# Tuning a nanobody against cytidine deaminase

The target is a cytidine deaminase from Ditrysia, possibly one domain of it: MDNFKIVDFNSLSEHVQNLIKTAAEVRKRSYCPYSNFAVGCAIFTEEEGKVYTGCNIENSTLSPTLCAERTAIGKAVSEGHLKFKTVAVVAHQQDFTAPCGVCRQTLSEFRGSDGDIEVFLSRPTFDDVLCTTLSNLLPLSYISYKKDNIL

The starting binder is a 122-residue nanobody: QVQLAESGGGLVQAGGSLRLSCAASGRLFKSGNVGWFRQAPGKERDFVAGIGSDNDTTYYADSVKGRFTITRDNYKNTLYLQMDSLKPEDTAVYYCKGADASGNILYARSVWGQGTLVTVSS

Co-folded model of the target and the binder:
């Protein structure tokens, strides 16, 4: 099964198109003076269908930098939302920009009731969109230990 | 190298029909939707229709809904556009588009055919 698909932006549902556009708008507020690489993220929550956004927040020492995804996660969780259905990430480069490993692991804590999260990677030009899921981005992920499995 | 080759364009009277074909080399249809775009003289290239790689989901621009039908033959690696009830406004060069995702999908790029001219006379 092919779990990574590239589609035309106009072929996506109106809901997904709007989520991507929302991520593109918050991207404009990025604080990225060191890389000049602005990223926006929008999260659609399972409960109440709320949308939470984040942009990258860079630090001069690099390591404390907060990715757009984790900024959006922080907002959603602080507002009481622990289950995510859909995530859009927008960055302006020719290659598709996937969440980093830390962001993938952080998202995995908040998988929706079906056990996954839909992920859309887009450019702010709204041309091609890479469609996938968190499970495809983070296979065999650590979730938690199970006490009845401890030897 | 992945190539797309369109055929089936030509001159047709308003109200008539044409069927466009797009033959693909390589494996263009495996990882994304493929589609048709068109460019009228002096205008930007516009989306016409698309079809998904994994299912029969089809997508149409509002201007062609109900008149155009996109289909795919995965055995022949061929995309079709059946155009019925043609109007002079449909006059354009029609392009087939796919995505080359044969390597790392994050580096995928659009692949375009050379185009086939459709002229609809009144």
């Amino acid at each position: 099964m092919d779990n990574f698909k590239i589609v035309d932006f106009n072929s996506l549902s109106e809901h997904v198109q709007n989520l991507i556009k929302t991520a593109a708008e918050v991207r404009k507020r990025s604080y990225c003076p060191y890389s000049n690489f602005a990223v926006g993220c929008a999260i659609f929550t399972e409960e109440e269908g709320k949308v939470y956004t984040g942009c990258n927040i860079e630090n001069s020492t690099l390591s404390p930098t907060l990715c757009a995804e984790r900024t959006a996660i922080g907002k959603a969780v602080s507002e009481g939302h622990l289950k995510f259905k859909t995530v859009a990430v927008v960055a302006h480069q020719q290659d598709f920009t996937a969440p980093c490993g830390v962001c993938r692991q952080t998202l995995s804590e908040f998988r929706g009731s079906d056990g996954d999260i839909e992920v859309f990677l887009s450019r702010p030009t709204f041309d091609d969109v890479l469609c996938t899921t968190l499970s495809n981005l983070l296979p065999l992920s650590y979730i938690s230990y199970k006490k009845d499995n401890i030897l | 190298q992945v190539q797309l080759a369109e055929s089936g364009g030509g001159l047709v009277q308003a109200g008539g029909s044409l069927r466009l074909s797009c033959a693909a080399s390589g494996r263009l249809f495996k990882s994304g939707n493929v589609g048709w775009f068109r460019q009228a003289p002096g205008k930007e290239r516009d989306f016409v229709a698309g079809i998904g790689s994994d299912n029969d989901t089809t997508y149409y621009a509002d201007s062609v809904k109900g008149r155009f039908t996109i289909t795919r033959d995965n055995y022949k690696n061929t995309l079709y556009l059946q155009m019925d009830s043609l109007k002079p406004e449909d006059t354009a060069v029609y392009y087939c588009k796919g995505a080359d995702a044969s390597g790392n999908i994050l580096y995928a790029r659009s692949v375009w055919g050379q185009g086939t001219l459709v002229t609809v006379s009144s």

The site combines a strand from target Lys5 to Asp8, helical Asn10 and Ser11, another strand bearing Asp128 and Leu130, and loop residues including Phe4, Gln94, Asp95 and Phe96. Numbering is sequential along each chain, not an antibody scheme. Every structure and binding outcome here is computed, not measured in an assay.

## 1. Positions 33, 99 and 107

Do threonine in place of binder Asn33, valine in place of Ala99 and arginine in place of Tyr107 help, hurt or make no difference?

Prediction: They help, and this variant becomes the running best.

In CDR1, Thr33 still touches target Val7 and hydrogen-bonds to the Ile6 backbone. In CDR3, Val99 rests on target Ile6, as alanine did. Arg107 keeps tyrosine's contact with target Asp95 and adds a salt bridge. That pairing plausibly contributes, but the replacements share the credit.

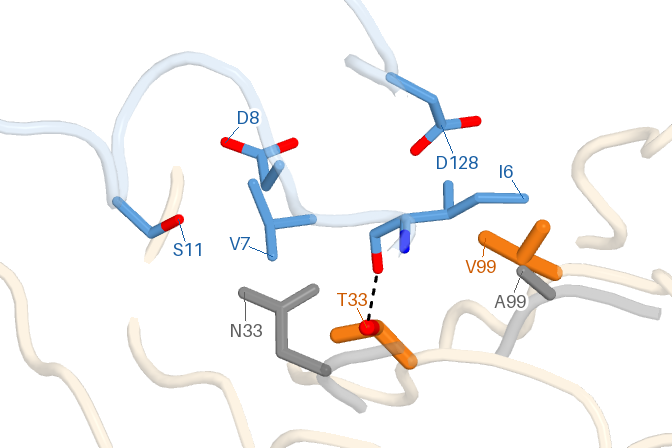
Thr33 and Val99 near target Ile6, Val7 and Asp8, with old side chains gray, new ones orange and target residues blue. Each close-up shows one of several predicted models, with close polar atoms joined by dashes; the discussion ignores those that don't recur across predictions.

## 2. Position 107

With glycine in place of binder Arg107, is binding kept, gained or lost?

Prediction: Likely to lose binding.

Glycine only grazes target Asp95, giving up both packing and salt bridge, which probably explains the decline. Binder Ile105 also leaves target Phe4. Arginine stays.

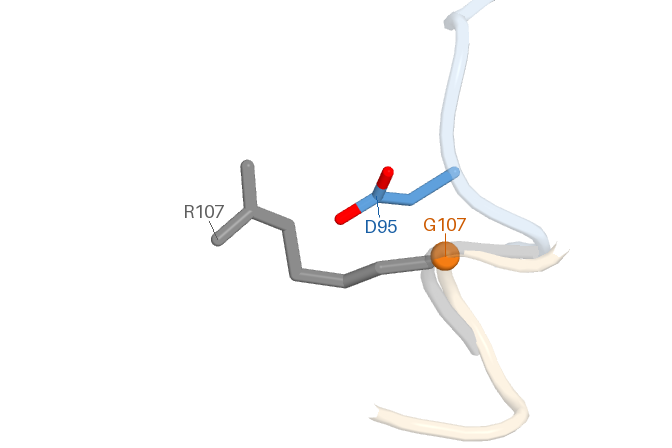
Glycine in place of Arg107, with target Asp95.

## 3. Positions 105 and 107

Do proline in place of binder Ile105 and asparagine in place of Arg107 make a better binder?

Prediction: No, a poorer one, so neither is kept.

Ile105 spans a hydrophobic patch of target Phe4, Ile6 and Leu130; proline reaches only Phe4, although binder Ala108 now meets Ile6. Asn107 trades the salt bridge to target Asp95 for a hydrogen bond. Either replacement could be responsible.

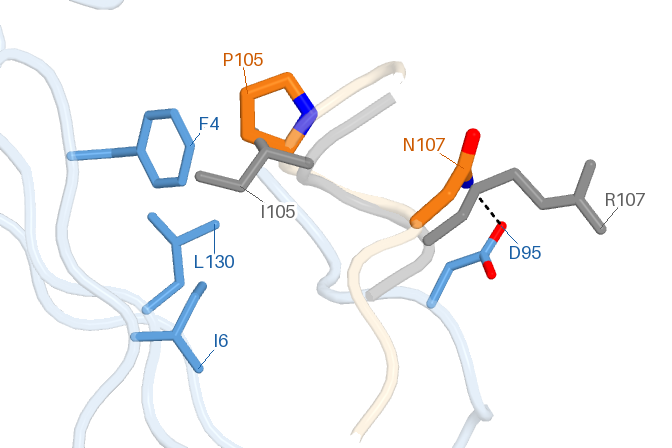
Pro105 and Asn107 with target Phe4, Ile6, Asp95 and Leu130.

## 4. Positions 54, 97 and 101

How do asparagine in place of binder Asp54, arginine in place of Lys97 and glycine in place of Ala101 rate?

Prediction: They hurt, and are dropped.

In CDR2, Asn54 loses the salt bridge to target Lys5 and touches Asp2. In CDR3, Arg97 bridges only target Asp128, where lysine also bridged Asp8, though it gains a hydrogen bond to the Val7 backbone. Gly101 loses a faint contact with target Ile6. The pose shifts and other contacts come and go, so lost charge pairing is only one possible cause.

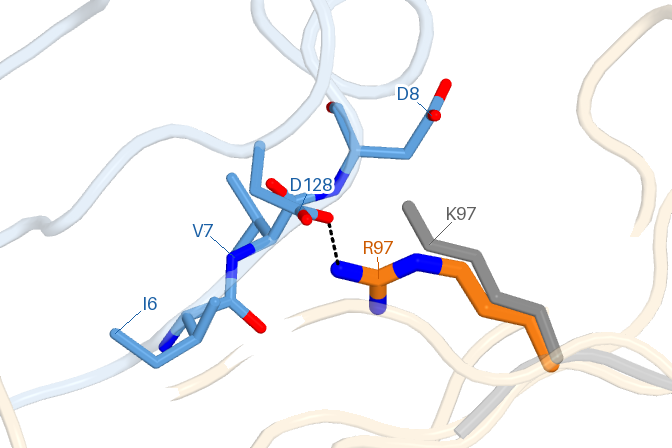
Arginine in place of Lys97 near target Val7, Asp8 and Asp128, with the old binder laid onto the new pose.

## 5. Position 109

What happens to binding with isoleucine in place of binder Arg109?

Prediction: Likely to weaken, so arginine stays.

This CDR3 arginine lies against target Gln94 and forms a salt bridge with Asp95. Isoleucine hardly reaches Gln94, and binder Leu106 slips off target Ala98. A short hydrocarbon seems ill suited to this polar spot.

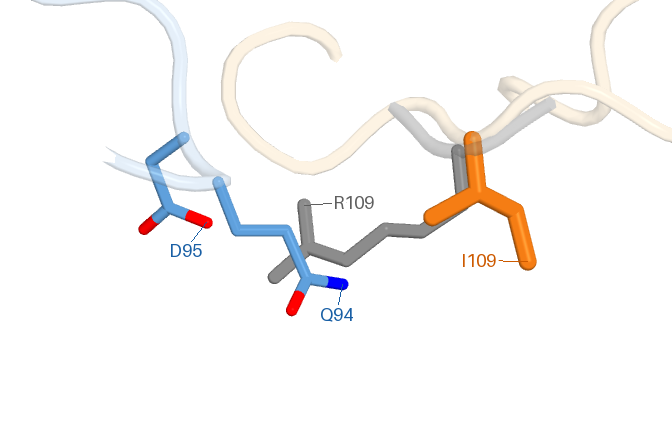
Isoleucine in place of Arg109, with target Gln94 and Asp95.

## 6. Position 108

Does leucine in place of binder Ala108 improve on the running best?

Prediction: No, it is a far poorer binder.

Ala108 in CDR3 just brushes target Ile6, Gln94 and Phe96. Leucine may be too bulky for that space, but the variant has no reliable pose to confirm it. Alanine stays.

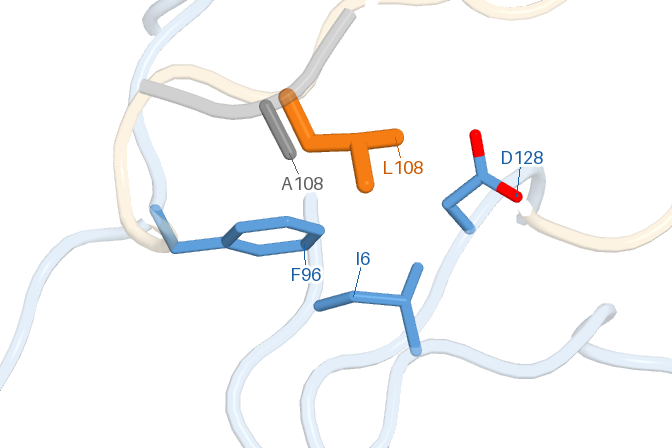
Leucine in place of Ala108, with target Ile6, Phe96 and Asp128.

## 7. Position 59

Is serine in place of binder Tyr59 helpful, harmful or neutral?

Prediction: Neutral, and tyrosine stays.

Both side chains touch target Ser11 from CDR2, suggesting that the aromatic ring adds little here.

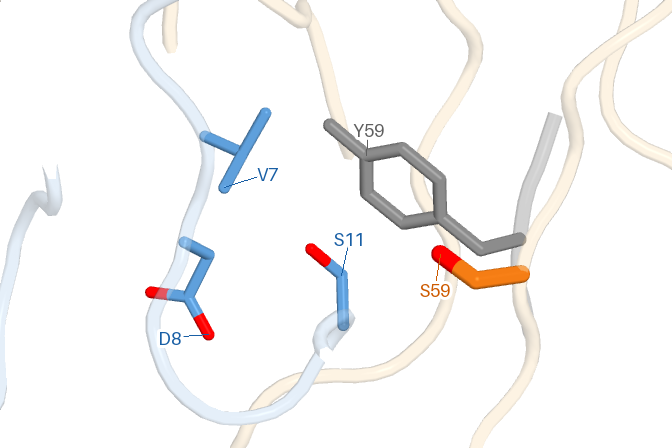
Serine in place of Tyr59, with target Val7, Asp8 and Ser11.

## 8. Position 106

Does lysine in place of binder Leu106 keep, gain or lose binding?

Prediction: Likely to lose a great deal, so leucine stays.

From CDR3, Leu106 packs against target Phe96 and Ala98 and makes a backbone hydrogen bond with Phe96. The variant cannot be placed with confidence. A charge is probably unwelcome on this nonpolar surface.

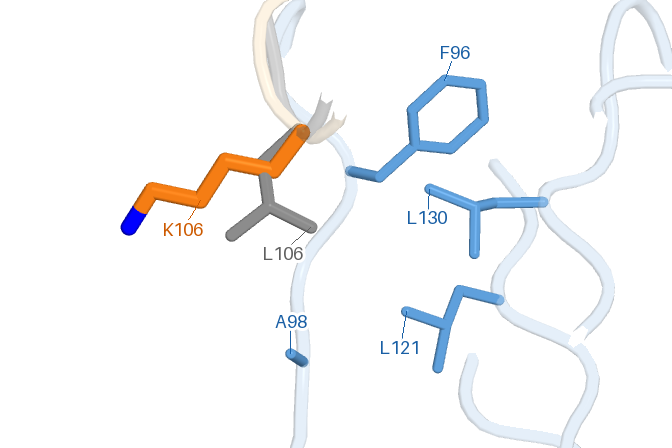
Lysine in place of Leu106, with target Phe96, Ala98, Leu121 and Leu130.

## 9. Positions 53, 97 and 106

Is the binder better with valine in place of its Ser53, isoleucine in place of Lys97 and isoleucine in place of Leu106?

Prediction: No, it is much poorer, and all three are dropped.

No dependable pose emerges. Ser53 in CDR2 only skims target Met1, so the other replacements are likelier causes: Ile97 cannot form salt bridges, and Ile106, branched nearer the backbone, may fit target Phe96 badly. This variant cannot separate them.

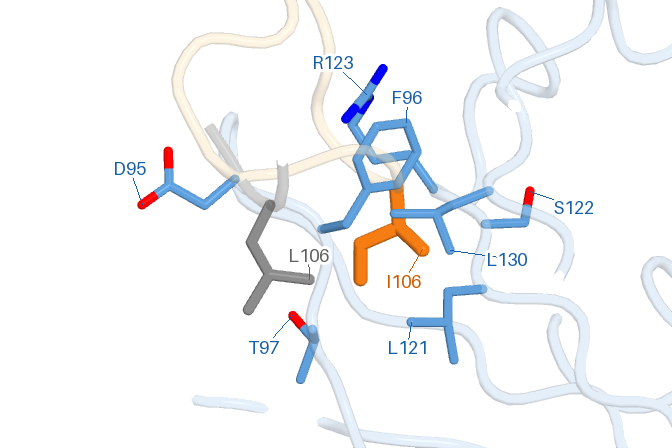
Isoleucine in place of Leu106 near target Phe96, Leu121 and Leu130, with the variant laid onto the earlier pose.

## 10. Position 97

Does tyrosine in place of binder Lys97 help, hurt or change little?

Prediction: It hurts badly, so lysine stays.

Lysine pairs with both target Asp8 and Asp128; with tyrosine, the pose is uncertain. Since variants carrying arginine and isoleucine also fall short, this position seems to need lysine's shape as well as its charge, though only tyrosine is tried alone.

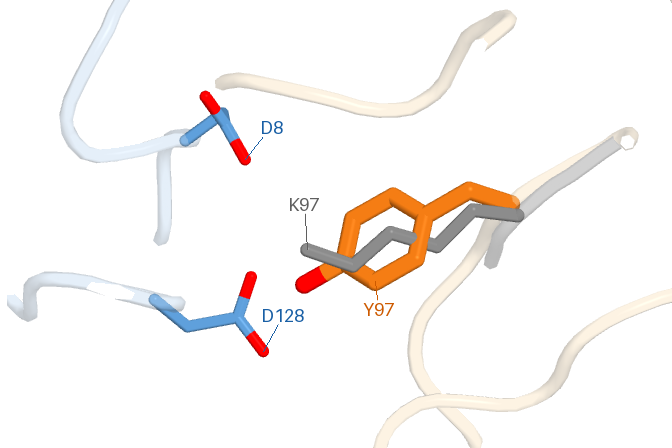
Tyrosine in place of Lys97 near target Asp8 and Asp128, with the variant laid onto the earlier pose.

## 11. Position 31

With glycine in place of binder Ser31, does binding hold, rise or fall?

Prediction: Likely to rise, making this the running best.

Ser31 in CDR1 has no lasting target contact, while Gly31 makes a backbone hydrogen bond with target Ile6. Glycine's flexibility may let the loop approach the strand, although the bond does not persist in every later design.

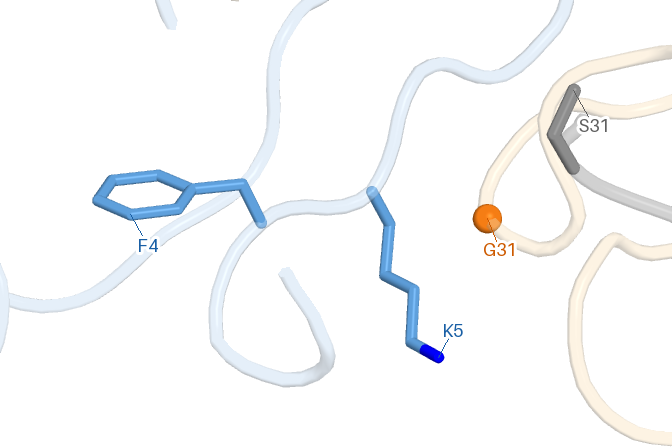
Glycine in place of Ser31 near target Phe4 and Lys5, with the old binder laid onto the new pose.

## 12. Positions 29 and 52

Do valine in place of binder Phe29 and tyrosine in place of Gly52 beat the running best?

Prediction: Yes, this is the better binder, and both carry forward.

Val29 in CDR1 gives up phenylalanine's contact with target Ile6. In CDR2, where glycine made no steady contact, Tyr52 packs against target Ser11 and hydrogen-bonds to its side chain and backbone. Tyrosine looks the likelier contributor, but the two arrive together.

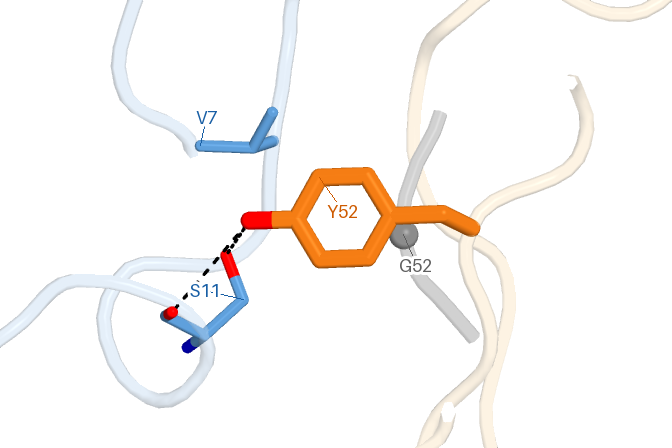
Tyrosine in place of Gly52, with target Val7 and Ser11.

## 13. Positions 29 and 110

Are glycine in place of binder Val29 and arginine in place of Ser110 helpful, harmful or neutral?

Prediction: Harmful, and neither is kept.

Position 29 stays off the target. In CDR3, Arg110 swaps serine's hydrogen bond to target Asp128 for salt bridges with Asp8 and Asp128, and reaches Asp127. Other contacts rearrange, with binder Thr33 and Tyr52 losing hydrogen bonds to the backbones of target Asp8 and Ser11, respectively. Those losses, or a looser CDR1, may outweigh the new salt bridges.

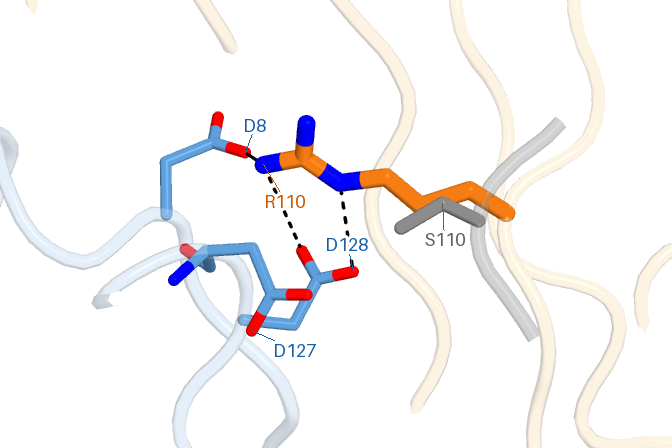
Arginine in place of Ser110, with target Asp8, Asp127 and Asp128.

## 14. Position 52

Is binding kept, gained or lost with leucine in place of binder Tyr52?

Prediction: Likely to lose binding, so tyrosine stays.

Leucine touches target Val7 but loses the packing and hydrogen bonds at Ser11. This suggests that tyrosine's reach and hydroxyl matter more than hydrophobic bulk alone.

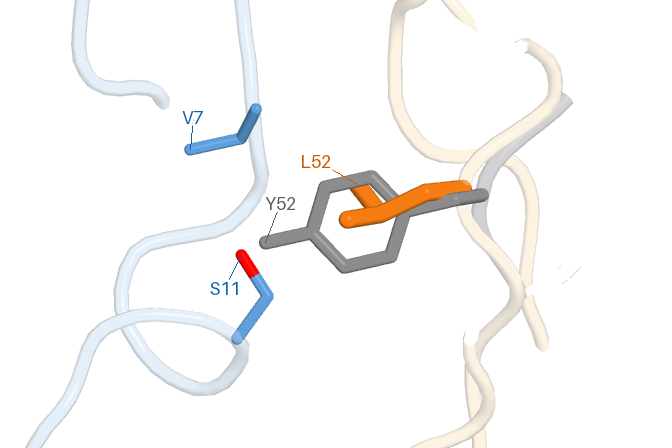
Leucine in place of Tyr52, with target Val7 and Ser11.

## 15. Position 100

Does glutamate in place of binder Asp100 make a better binder?

Prediction: Yes, and it becomes the running best.

Neither residue makes steady contact with the target from this CDR3 position, so the contacts do not explain the gain.

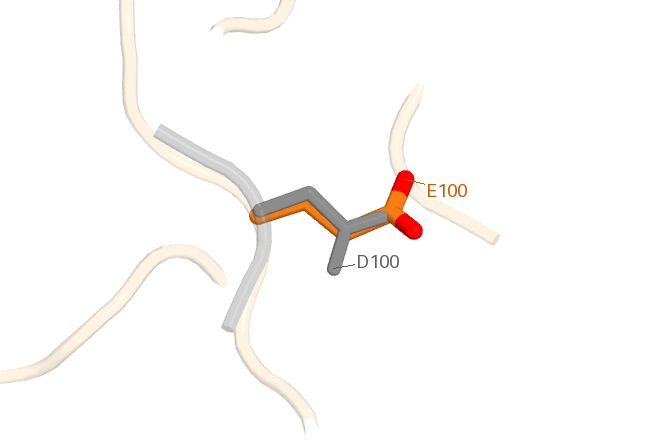
Glutamate in place of Asp100, with no target residue close enough to draw.

## What this target wants

The best design overall carries Val29, Gly31, Thr33, Tyr52, Val99, Glu100 and Arg107. It has a confidently modelled interface and is predicted to bind far better than the start.

Its sequence is: QVQLAESGGGLVQAGGSLRLSCAASGRLVKGGTVGWFRQAPGKERDFVAGIYSDNDTTYYADSVKGRFTITRDNYKNTLYLQMDSLKPEDTAVYYCKGVEASGNILRARSVWGQGTLVTVSS

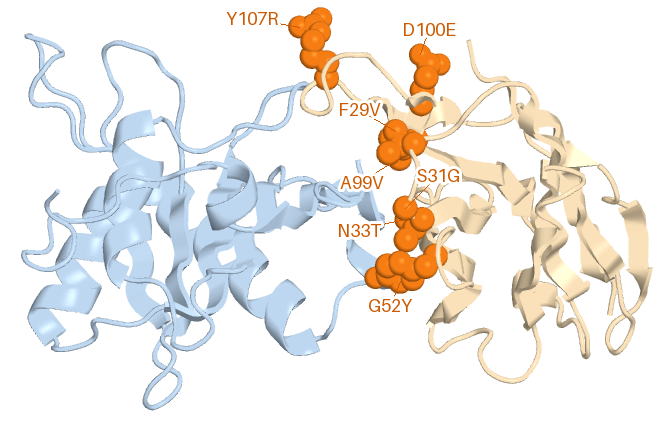
The final complex, with the target pale blue, the binder pale orange and side chains that differ from the start as orange spheres.

The predictions favor an interface carried largely by CDR3. Binder Lys97 pairs with target Asp8 and Asp128, while Arg107 and Arg109 meet Asp95. Hydrophobic Ile105 covers target Phe4, Ile6 and Leu130, Leu106 sits on Phe96 and Ala98, and position 108 appears to need a small side chain.

Outside CDR3, they favor a flexible glycine at binder position 31, Thr33 along the target strand, Tyr52 hydrogen-bonding to target Ser11 and, less certainly, Asp54 opposite target Lys5. Position 59 tolerates serine.

They argue against replacing Lys97, removing the charge at 107 or 109, adding charge at 106 or enlarging 108. Even extra salt bridges, as with Arg110, do not guarantee better predicted binding.